Student: The target is an intracellular proteinase inhibitor BsuPI domain-containing protein from Bacillaceae: MGLEAKLTYSESGPDSVMLHFVVENNSDASEMVTFRSGQRYDYILYRDGVRIEQFSEGKMFTMIYEEIMVEPGQELSFDIPLKDLQPGRHKVIVWLADSAWPGVRDRLEFDI

The starting antibody Fv is: VH: QITLKESGPTLVKPTQTLTLTCTVSGFSLTDNNVHWIRQPPGKALEWLGVIFANGKTHYNAAFMSRLTITKDNSKNQVVLTMNNMDPVDTATYYCARDIDVLWEFDYWGQGTLVTVSS VL: DIQMTQSPSSLSASVGDRVTITCKASQDIKFFVAWYQQKPGKAPKLLIYDADTRFTGVPDRFSGSGYGTDFTFTISSLQPEDIATYFCQQISSSSTTFGQGTKLEIK

In silico complex, binder last:
């Protein structure tokens, strides 16, 4: 109950996909999301069981603190491009960049 | 090197207040969450609560009426306070760090056994 | 709270055996399950997270599977150093609970 995540994807090229990460408040109460920077999500990408990258590694985010109240039935949506993918079985795990919400994550697998 | 170490009394009388300190090294309390988990002898682990990097807390509903977690970022210390101790609260108490913002625990303290008896 | 019911509560097996431990959740928790190893007198060590993903440095003989309410942890070929108690953990959106553990012994 509370915030729930759903991850889907669409093909955006022969070696690229666009992830669609949606966070919905499925409860009857308003829920607070707190971002401590410009980072909204993070992910880890695997290819054939080998860890390839994590989104946040080596990135700089603005130091803008933001609190967002997510009302019942409201969504937060993020489009996440994955480019220059090598052939193989991929797995990606995406989570909301708010540590108070550890269960707001999802994963999927796809082939390139 | 990442470490966590619990310290405090090993014997507490019923109705007394338990205070345990978790001293951390190798990571910053301003960037990481710290959890308290206990394990009664021969029983399952029980999650007690968390103090987040930003200082907010969240407690297990079963304990929230008598549980307080605080921290001092500059001293690398997280403090558990648990009121009105009872013999059923006898357990090994651990502090642990979660993995990034996921509540899987990659580093644990060694644990400290707290016995509650007359 | 979500209950995690683990079985068996104990088991005895020989070196080289395949060992299987299960956890059942009281409600759908998707893949939000971790598995830990705990040796006597020591803190738990994380082995598997997100139901089927091995944590860094964990040997291939350890694996996990499941989705929804039924989860399985497997040791493909038991080694002497695997004597321990094993726990599952669920991570919901605002809380976490543990299974009661399975004590594994070598015959």
């Amino acid at each position: 109950m509370g915030l729930e995540a759903k991850l889907t994807y669409s093909e955006s090229g022969p070696d690229s996909v666009m992830l669609h990460f949606v966070v919905e408040n499925n409860s009857d109460a308003s829920e607070m999301v707190t971002f401590r920077s410009g980072q909204r999500y993070d992910y880890i990408l695997y290819r054939d069981g080998v860890r390839i990258e994590q989104f946040s590694e080596g990135k700089m985010f603005t130091m803008i603190y933001e609190e967002i109240m997510v009302e019942p039935g409201q969504e937060l949506s993020f489009d996440i491009p994955l480019k220059d993918l090598q052939p193989g079985r991929h797995k990606v795990i995406v989570w909301l960049a708010d540590s108070a919400w550890p269960g707001v994550r999802d994963r999927l697998e796809f082939d390139i | 090197q990442i470490t966590l170490k619990e310290s405090g009394p090993t014997l507490v009388k019923p109705t007394q207040t338990l205070t345990l300190t978790c001293t951390v090294s190798g990571f910053s309390l301003t960037d990481n969450n710290v959890h308290w988990i206990r394990q009664p002898p021969g029983k399952a682990l029980e999650w007690l609560g968390v103090i987040f990097a930003n200082g907010k807390t969240h407690y297990n509903a079963a304990f929230m009426s008598r549980l307080t977690i605080t921290k001092d970022n500059s001293k690398n210390q997280v403090v558990l306070t648990m009121n009105n101790m009872d013999p059923v609260d006898t357990a090994t108490y651990y502090c642990a760090r979660d993995i990034d913002v996921l509540w899987e625990f990659d580093y644990w303290g060694q644990g400290t056994l707290v016995t509650v008896s007359s | 709270d979500i209950q995690m019911t683990q079985s068996p509560s104990s088991l005895s097996a020989s070196v080289g055996d395949r060992v299987t431990i299960t956890c059942k959740a009281s409600q759908d928790i998707k893949f939000f399950v971790a598995w830990y190893q705990q040796k006597p007198g020591k803190a738990p060590k994380l082995l598997i997270y997100d139901a089927d993903t091995r944590f860094t440095g964990v040997p291939d003989r350890f694996s996990g599977s499941g989705y929804g309410t039924d989860f399985t942890f497997t040791i493909s070929s038991l080694q002497p150093e695997d004597i321990a108690t094993y726990f599952c953990q669920q991570i919901s959106s605002s809380s976490t609970t543990f299974g009661q553990g399975t004590k594994l012994e070598i015959k």

All structures and binding effects here are a prediction model's judgments, not measurements.

In the first trial, could L:phenylalanine 31 to tyrosine weaken the interaction? H: and L: mark the antibody's heavy and light chains, each numbered sequentially, and unprefixed residues are the target's.

Tutor: Unlikely; predicted binding stays similar. In CDR-L1, L:Phe31 rests against Asp106 and Arg107. Tyrosine keeps the Arg107 contact and hydrogen-bonds to Asp106, but L:Lys30 loses its bond to the Ala5 backbone, perhaps offsetting the gain. The starting design remains our baseline.

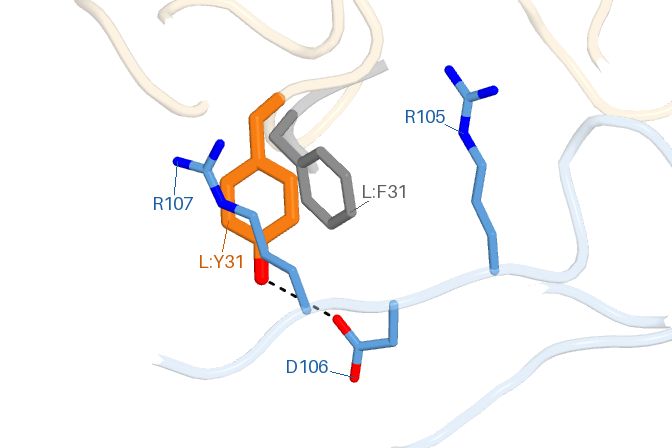
L:phenylalanine 31 to tyrosine beside Arg105, Asp106 and Arg107, with the old side chain gray, the new one orange and target residues blue. In every panel, a dashed line is a polar contact in that particular model; the text follows the consensus of the predictions, so the two can differ.

Student: I'm curious whether L:aspartate 50 to methionine holds the target more firmly than the baseline does.

Tutor: No, about as firmly, by prediction. This CDR-L2 position trades its Arg105 salt bridge for packing against Ile93, Trp95 and Arg105, while L:Lys30 loses its bridge to Asp106. Nonpolar contact may compensate for lost charge pairing. The aspartate stays.

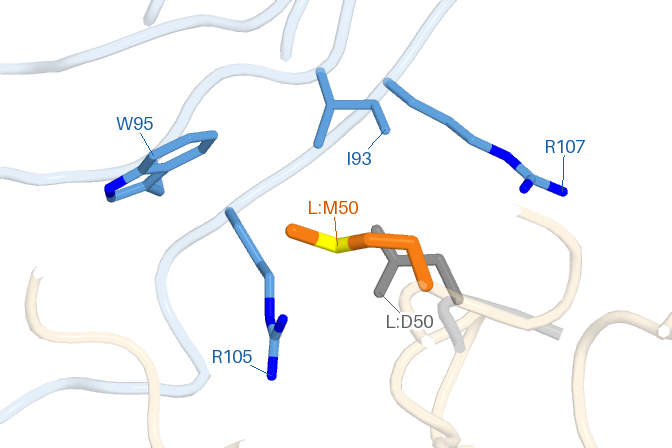
L:aspartate 50 to methionine, with Ile93, Trp95, Arg105 and Arg107.

Student: Give me a call on L:phenylalanine 32 to leucine: keep, cut, or indifferent?

Tutor: Keep; predicted binding improves greatly. Either side chain sits against Gly103 and Arg105, but with leucine, neighboring L:Lys30 hydrogen-bonds to the Arg105 backbone and L:Phe31 also reaches Arg105. The smaller residue may let CDR-L1 settle closer to this target strand. This becomes the baseline.

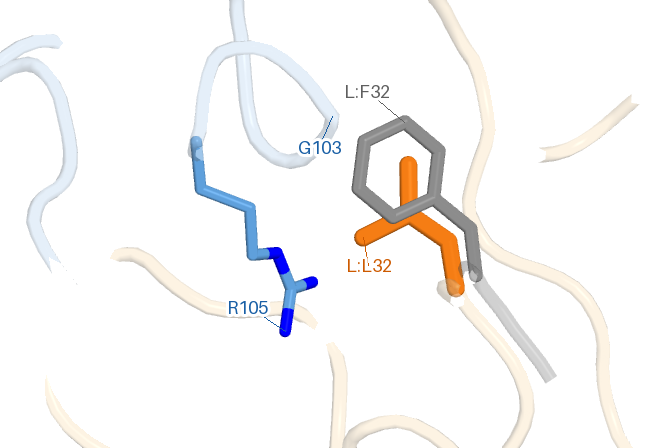
L:phenylalanine 32 to leucine, with Gly103 and Arg105.

Student: Could H:histidine 58 to asparagine weaken the interaction?

Tutor: Unlikely; it is predicted to strengthen it, and joins the baseline. The histidine, in CDR-H2, has no consistent target contact, and asparagine only grazes Ala100. So small a difference doesn't explain the gain.

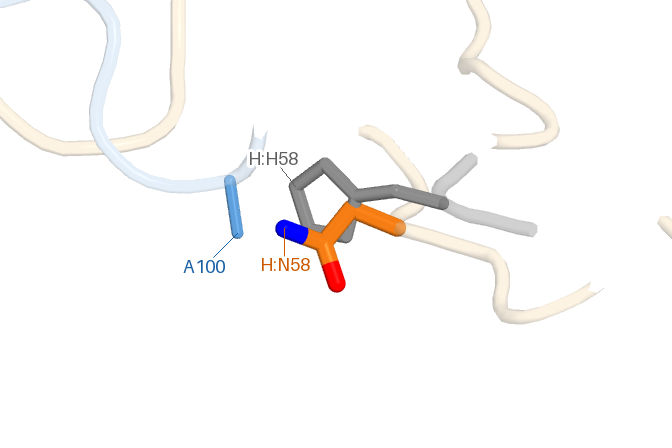
H:histidine 58 to asparagine, with Ala100.

Student: Does L:aspartate 52 to leucine leave the target more firmly bound?

Tutor: No, less firmly, as modelled. In the baseline, L:Asp52 of CDR-L2 forms salt bridges with Lys91 and Arg107. Leucine leans on Arg107 but offers this basic patch no opposite charge, which probably accounts for the loss. The aspartate stays.

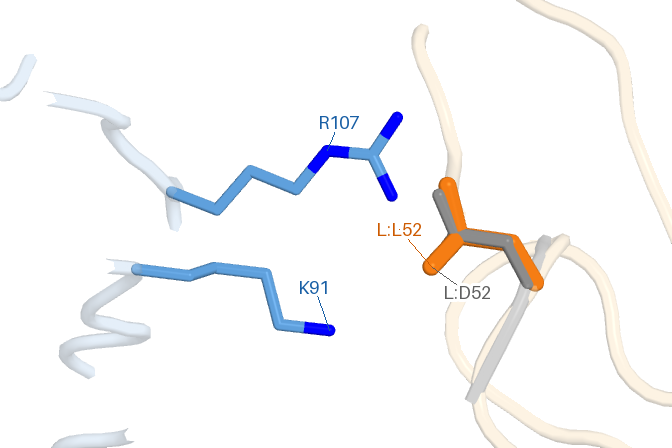
L:aspartate 52 to leucine, with Lys91 and Arg107.

Student: What's your call on L:serine 93 to lysine: keep, cut, or indifferent?

Tutor: Indifferent; predicted binding is flat. The CDR-L3 serine brushes Met1 and the loop from Ala100 to Gly103. Lysine lies along Met1 and hydrogen-bonds to its backbone, but chain ends are often mobile, so that hold may be worth little. The baseline stands.

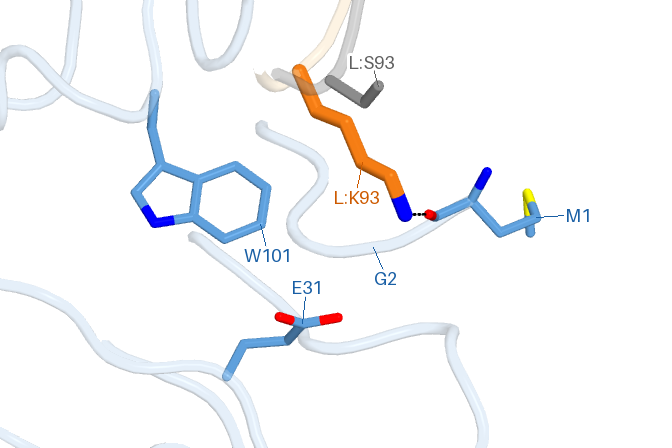
L:serine 93 to lysine, with Met1, Gly2, Glu31 and Trp101.

Student: Could H:aspartate 100 to asparagine, together with L:phenylalanine 31 to asparagine, weaken the interaction?

Tutor: Yes, the prediction is far weaker, and neither is kept. In CDR-H3, H:Asn100 preserves the Trp95 contacts and adds a hydrogen bond to Gln54. L:Asn31 merely skims Arg107, where the ring covered Arg105 through Arg107, and H:Leu102 loses its backbone hydrogen bond to Arg105. The missing ring is a plausible cause, though this trial can't separate the replacements.

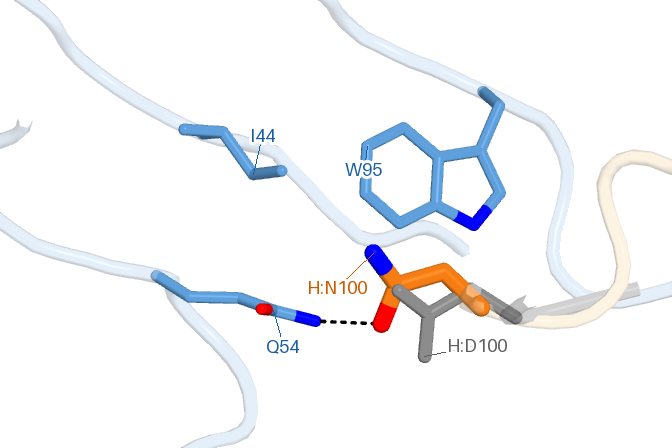
H:aspartate 100 to asparagine, with Ile44, Gln54 and Trp95.

Student: I wonder whether H:valine 101 to aspartate, with L:threonine 53 to isoleucine, binds more firmly than the baseline.

Tutor: Yes, more firmly in the prediction, so both are carried forward. H:Asp101 keeps valine's contact with Ser99 and adds a salt bridge to Arg36, while H:Asp100 gains a hydrogen bond to Gln54. L:Ile53 gives up threonine's hydrogen bond to Lys91 and lightly touches Lys91 and Ile93. The new charge pair may be responsible, but neither replacement is tested alone.

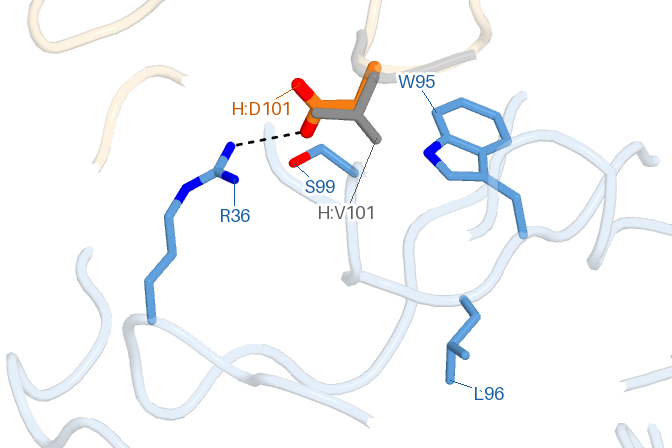
H:valine 101 to aspartate, with Arg36, Trp95, Leu96 and Ser99.

Student: Keep, cut, or indifferent on L:phenylalanine 31 to asparagine plus L:serine 93 to glutamate?

Tutor: Cut; computed binding worsens. L:Glu93 retains serine's contacts with Trp101 and Gly103 and also reaches Met1. L:Asn31 touches only Arg107, and Arg105 loses its backbone bond with H:Leu102 and its salt bridge with L:Asp50. Suspicion again falls on removing the ring, although glutamate may contribute.

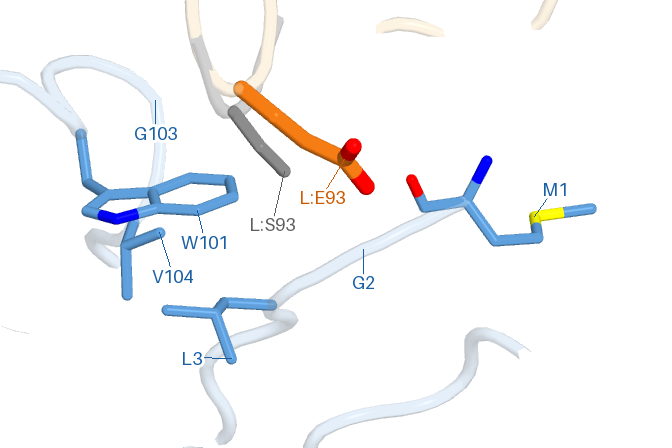
L:serine 93 to glutamate, with Met1, Trp101 and Gly103.

Student: Could H:leucine 102 to glutamate and L:serine 93 to tyrosine weaken the interaction?

Tutor: Yes, a large loss is predicted, so both are dropped. H:Glu102 still lies against Trp95 and Arg105 and gains a salt bridge to the latter, but loses the backbone bond. L:Tyr93 leaves Trp101 for Met1 and Gly2, and neither it nor L:Ser92 now bonds to the Gly103 backbone. Placing a charge against Trp95, disturbing CDR-L3, or both could outweigh the new bridge.

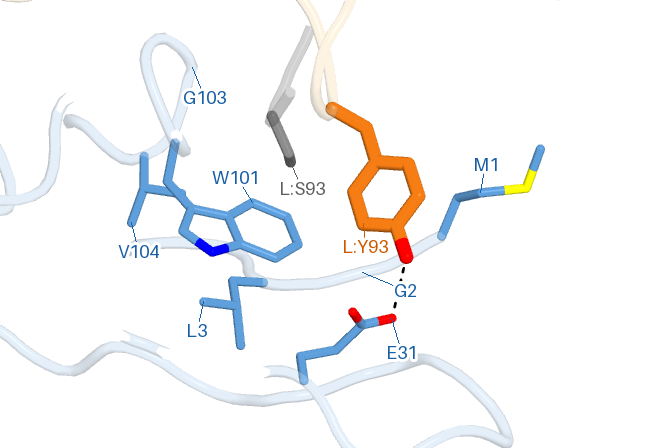
L:serine 93 to tyrosine, with Met1, Gly2, Trp101 and Gly103.

Student: Is the target held more firmly with L:isoleucine 53 to methionine and L:serine 94 to methionine?

Tutor: No, the expected hold is about the same. L:Met53 makes fuller contact than isoleucine, against Tyr46 and Lys91, and L:Met94 meets Trp101 as serine does. L:Ser93 loses its backbone bond to Gly103. The longer side chains seem to bring no net benefit, and the baseline stands.

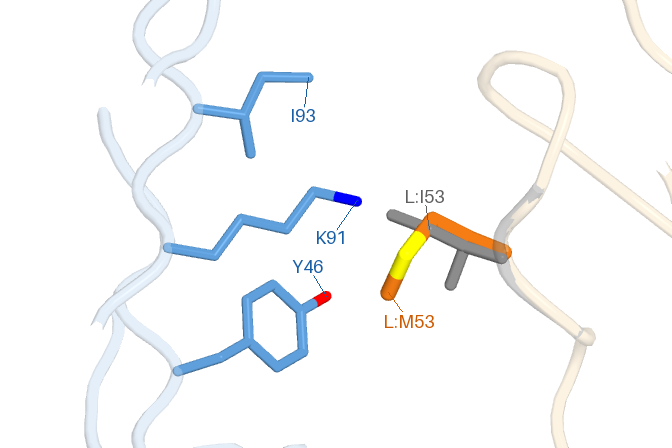
L:isoleucine 53 to methionine, with Tyr46, Lys91 and Ile93.

Student: Give me a call on L:aspartate 52 to serine with L:isoleucine 91 to leucine.

Tutor: Cut; predicted binding worsens sharply. Serine can't maintain the salt bridges to Lys91 and Arg107, echoing the earlier leucine replacement there. In CDR-L3, L:Ile91 sits against Pro102, whereas L:Leu91 only grazes Pro102, Gly103 and Arg105. Lost charge and altered branching may each cost something.

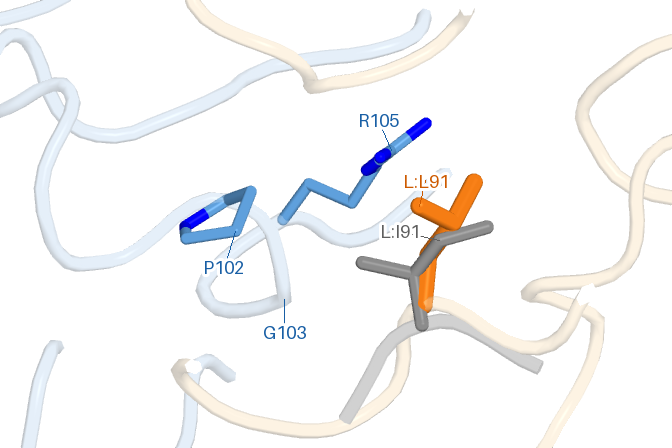
L:isoleucine 91 to leucine, with Pro102, Gly103 and Arg105.

Student: Could H:aspartate 100 to isoleucine weaken the interaction?

Tutor: Unlikely; modelled binding stays similar. The position gives up Gln54 and Trp95 to rest against Arg36. Meanwhile H:Asp101 picks up Trp95 and Ala97, and H:Asn33 hydrogen-bonds to Ser99, so other residues appear to compensate. The baseline keeps its aspartate.

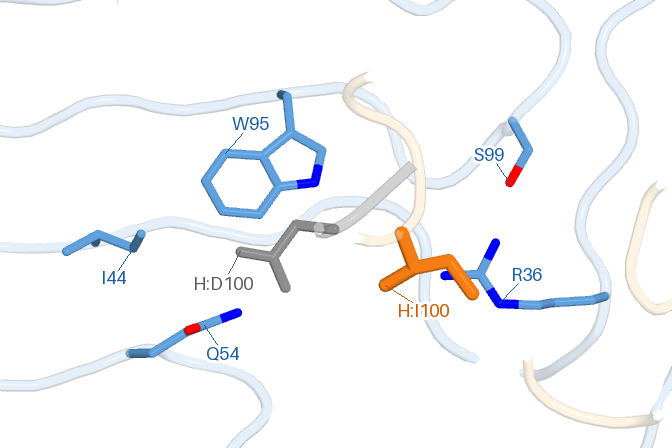
H:aspartate 100 to isoleucine, with Arg36, Gln54, Trp95 and Ser99.

Student: I'm curious whether H:asparagine 58 to glycine with L:phenylalanine 31 to leucine gives a firmer hold.

Tutor: No, a far weaker one is predicted, and neither is kept. Glycine loses the faint Ala100 contact. L:Leu31 retains only Arg107, while H:Leu102 and L:Lys30 lose their hydrogen bonds to Arg105, and L:Ser93 its bond to Gly103. Hydrophobicity alone may not substitute for a flat ring, though glycine could also loosen CDR-H2.

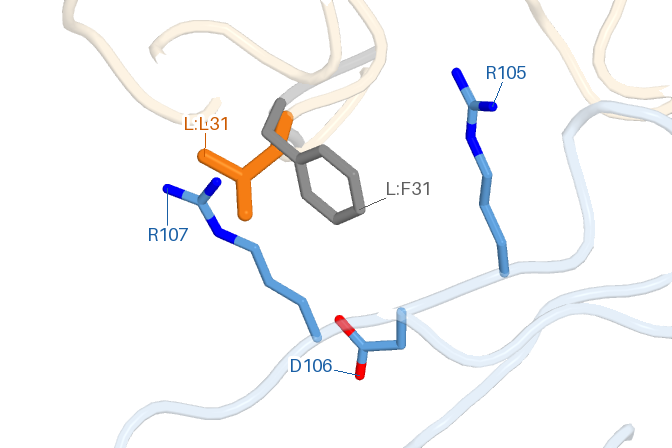
L:phenylalanine 31 to leucine, with Arg105, Asp106 and Arg107.

Student: And H:aspartate 101 to asparagine with L:phenylalanine 31 to arginine: keep, cut, or indifferent?

Tutor: Cut; expected binding worsens. Neutral H:Asn101 stays against Ser99 but loses the Arg36 salt bridge. L:Arg31 puts a positive charge beside Arg107 and gives up the ring's other contacts, while H:Leu102 and L:Asp50 lose their polar links to Arg105. Both replacements look like poorer charge matches, so either could contribute.

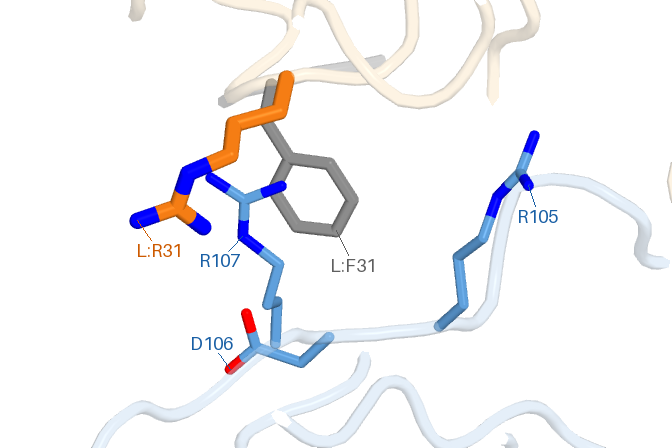
L:phenylalanine 31 to arginine, with Arg105, Asp106 and Arg107.

Student: Could L:leucine 32 to histidine with L:serine 92 to threonine weaken the interaction?

Tutor: Yes, it is predicted to, so the baseline stands. L:Thr92 preserves the backbone bond to Gly103. L:His32 hydrogen-bonds to the Gly103 backbone and still touches Arg105, but that arginine loses its L:Phe31 contact and its hydrogen bonds with L:Lys30 and H:Leu102. Like the original phenylalanine, histidine may fit less well than leucine, though threonine's share is unknown.

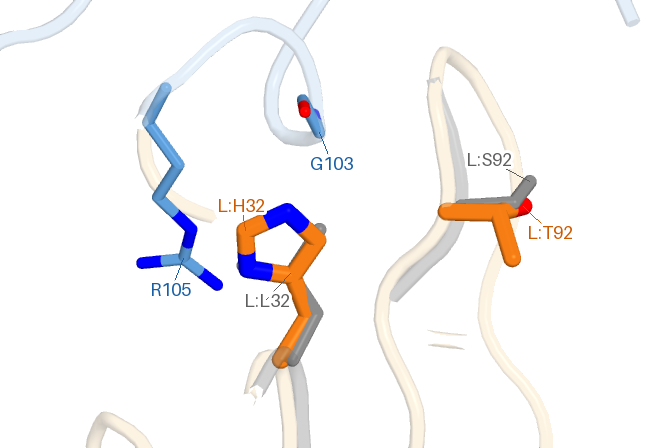
L:leucine 32 to histidine and L:serine 92 to threonine, with Gly103 and Arg105.

Student: Does L:serine 93 to asparagine bind the target more firmly than the baseline?

Tutor: No, about as firmly, by prediction. Asparagine exchanges Trp101 and Gly103 for Met1, while L:Ser92 loses its Gly103 bond and L:Ser94 its Trp101 contact. That suggests these CDR-L3 contacts are dispensable, and that their loss alone doesn't explain the earlier trial pairing H:Glu102 with L:Tyr93. Serine stays.

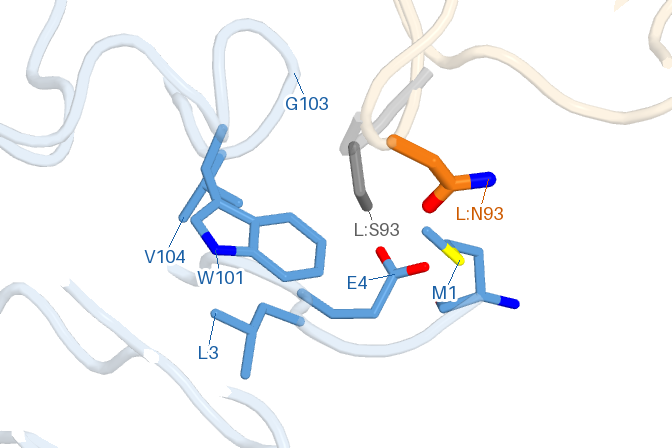
L:serine 93 to asparagine, with Met1, Trp101 and Gly103.

Student: Which design ranks best overall?

Tutor: The baseline carrying L:Leu32, H:Asn58, H:Asp101 and L:Ile53. It is predicted to bind far better than the start, with a confidently modelled interface: VH: QITLKESGPTLVKPTQTLTLTCTVSGFSLTDNNVHWIRQPPGKALEWLGVIFANGKTNYNAAFMSRLTITKDNSKNQVVLTMNNMDPVDTATYYCARDIDDLWEFDYWGQGTLVTVSS VL: DIQMTQSPSSLSASVGDRVTITCKASQDIKFLVAWYQQKPGKAPKLLIYDADIRFTGVPDRFSGSGYGTDFTFTISSLQPEDIATYFCQQISSSSTTFGQGTKLEIK

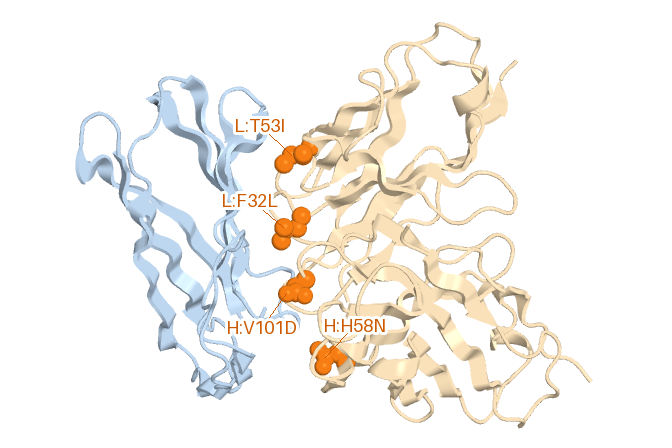
The whole final complex, with the target pale blue, the binder pale orange and side chains that differ from the start as orange spheres.

Student: So what does this target want from a binder?

Tutor: The predictions favor a close fit along the strand from Arg105 to Arg107. That means leucine at L:32 and an aromatic ring at L:31, where tyrosine matches phenylalanine in the starting design. Every variant lacking that ring fares worse, although each carries another replacement too.

They also favor acidic partners for the target's basic residues, most clearly L:Asp52 for Lys91 and Arg107, and probably H:Asp101 for Arg36. H:Glu104 and L:Asp50 pair with Arg105, though methionine can stand in for the latter. Nonpolar contact comes from H:Leu102 against Trp95, and from L:Ile91 and H:Trp103 against Pro102. Asparagine is preferred to histidine at H:58 for reasons the contacts leave unclear, while H:100 and L:93 tolerate some variety.

The predictions argue against removing the charge at L:52 or putting a ring at L:32. Less certainly, since the evidence comes from paired replacements, they disfavor positive charge at L:31, glutamate at H:102 and leucine at L:91.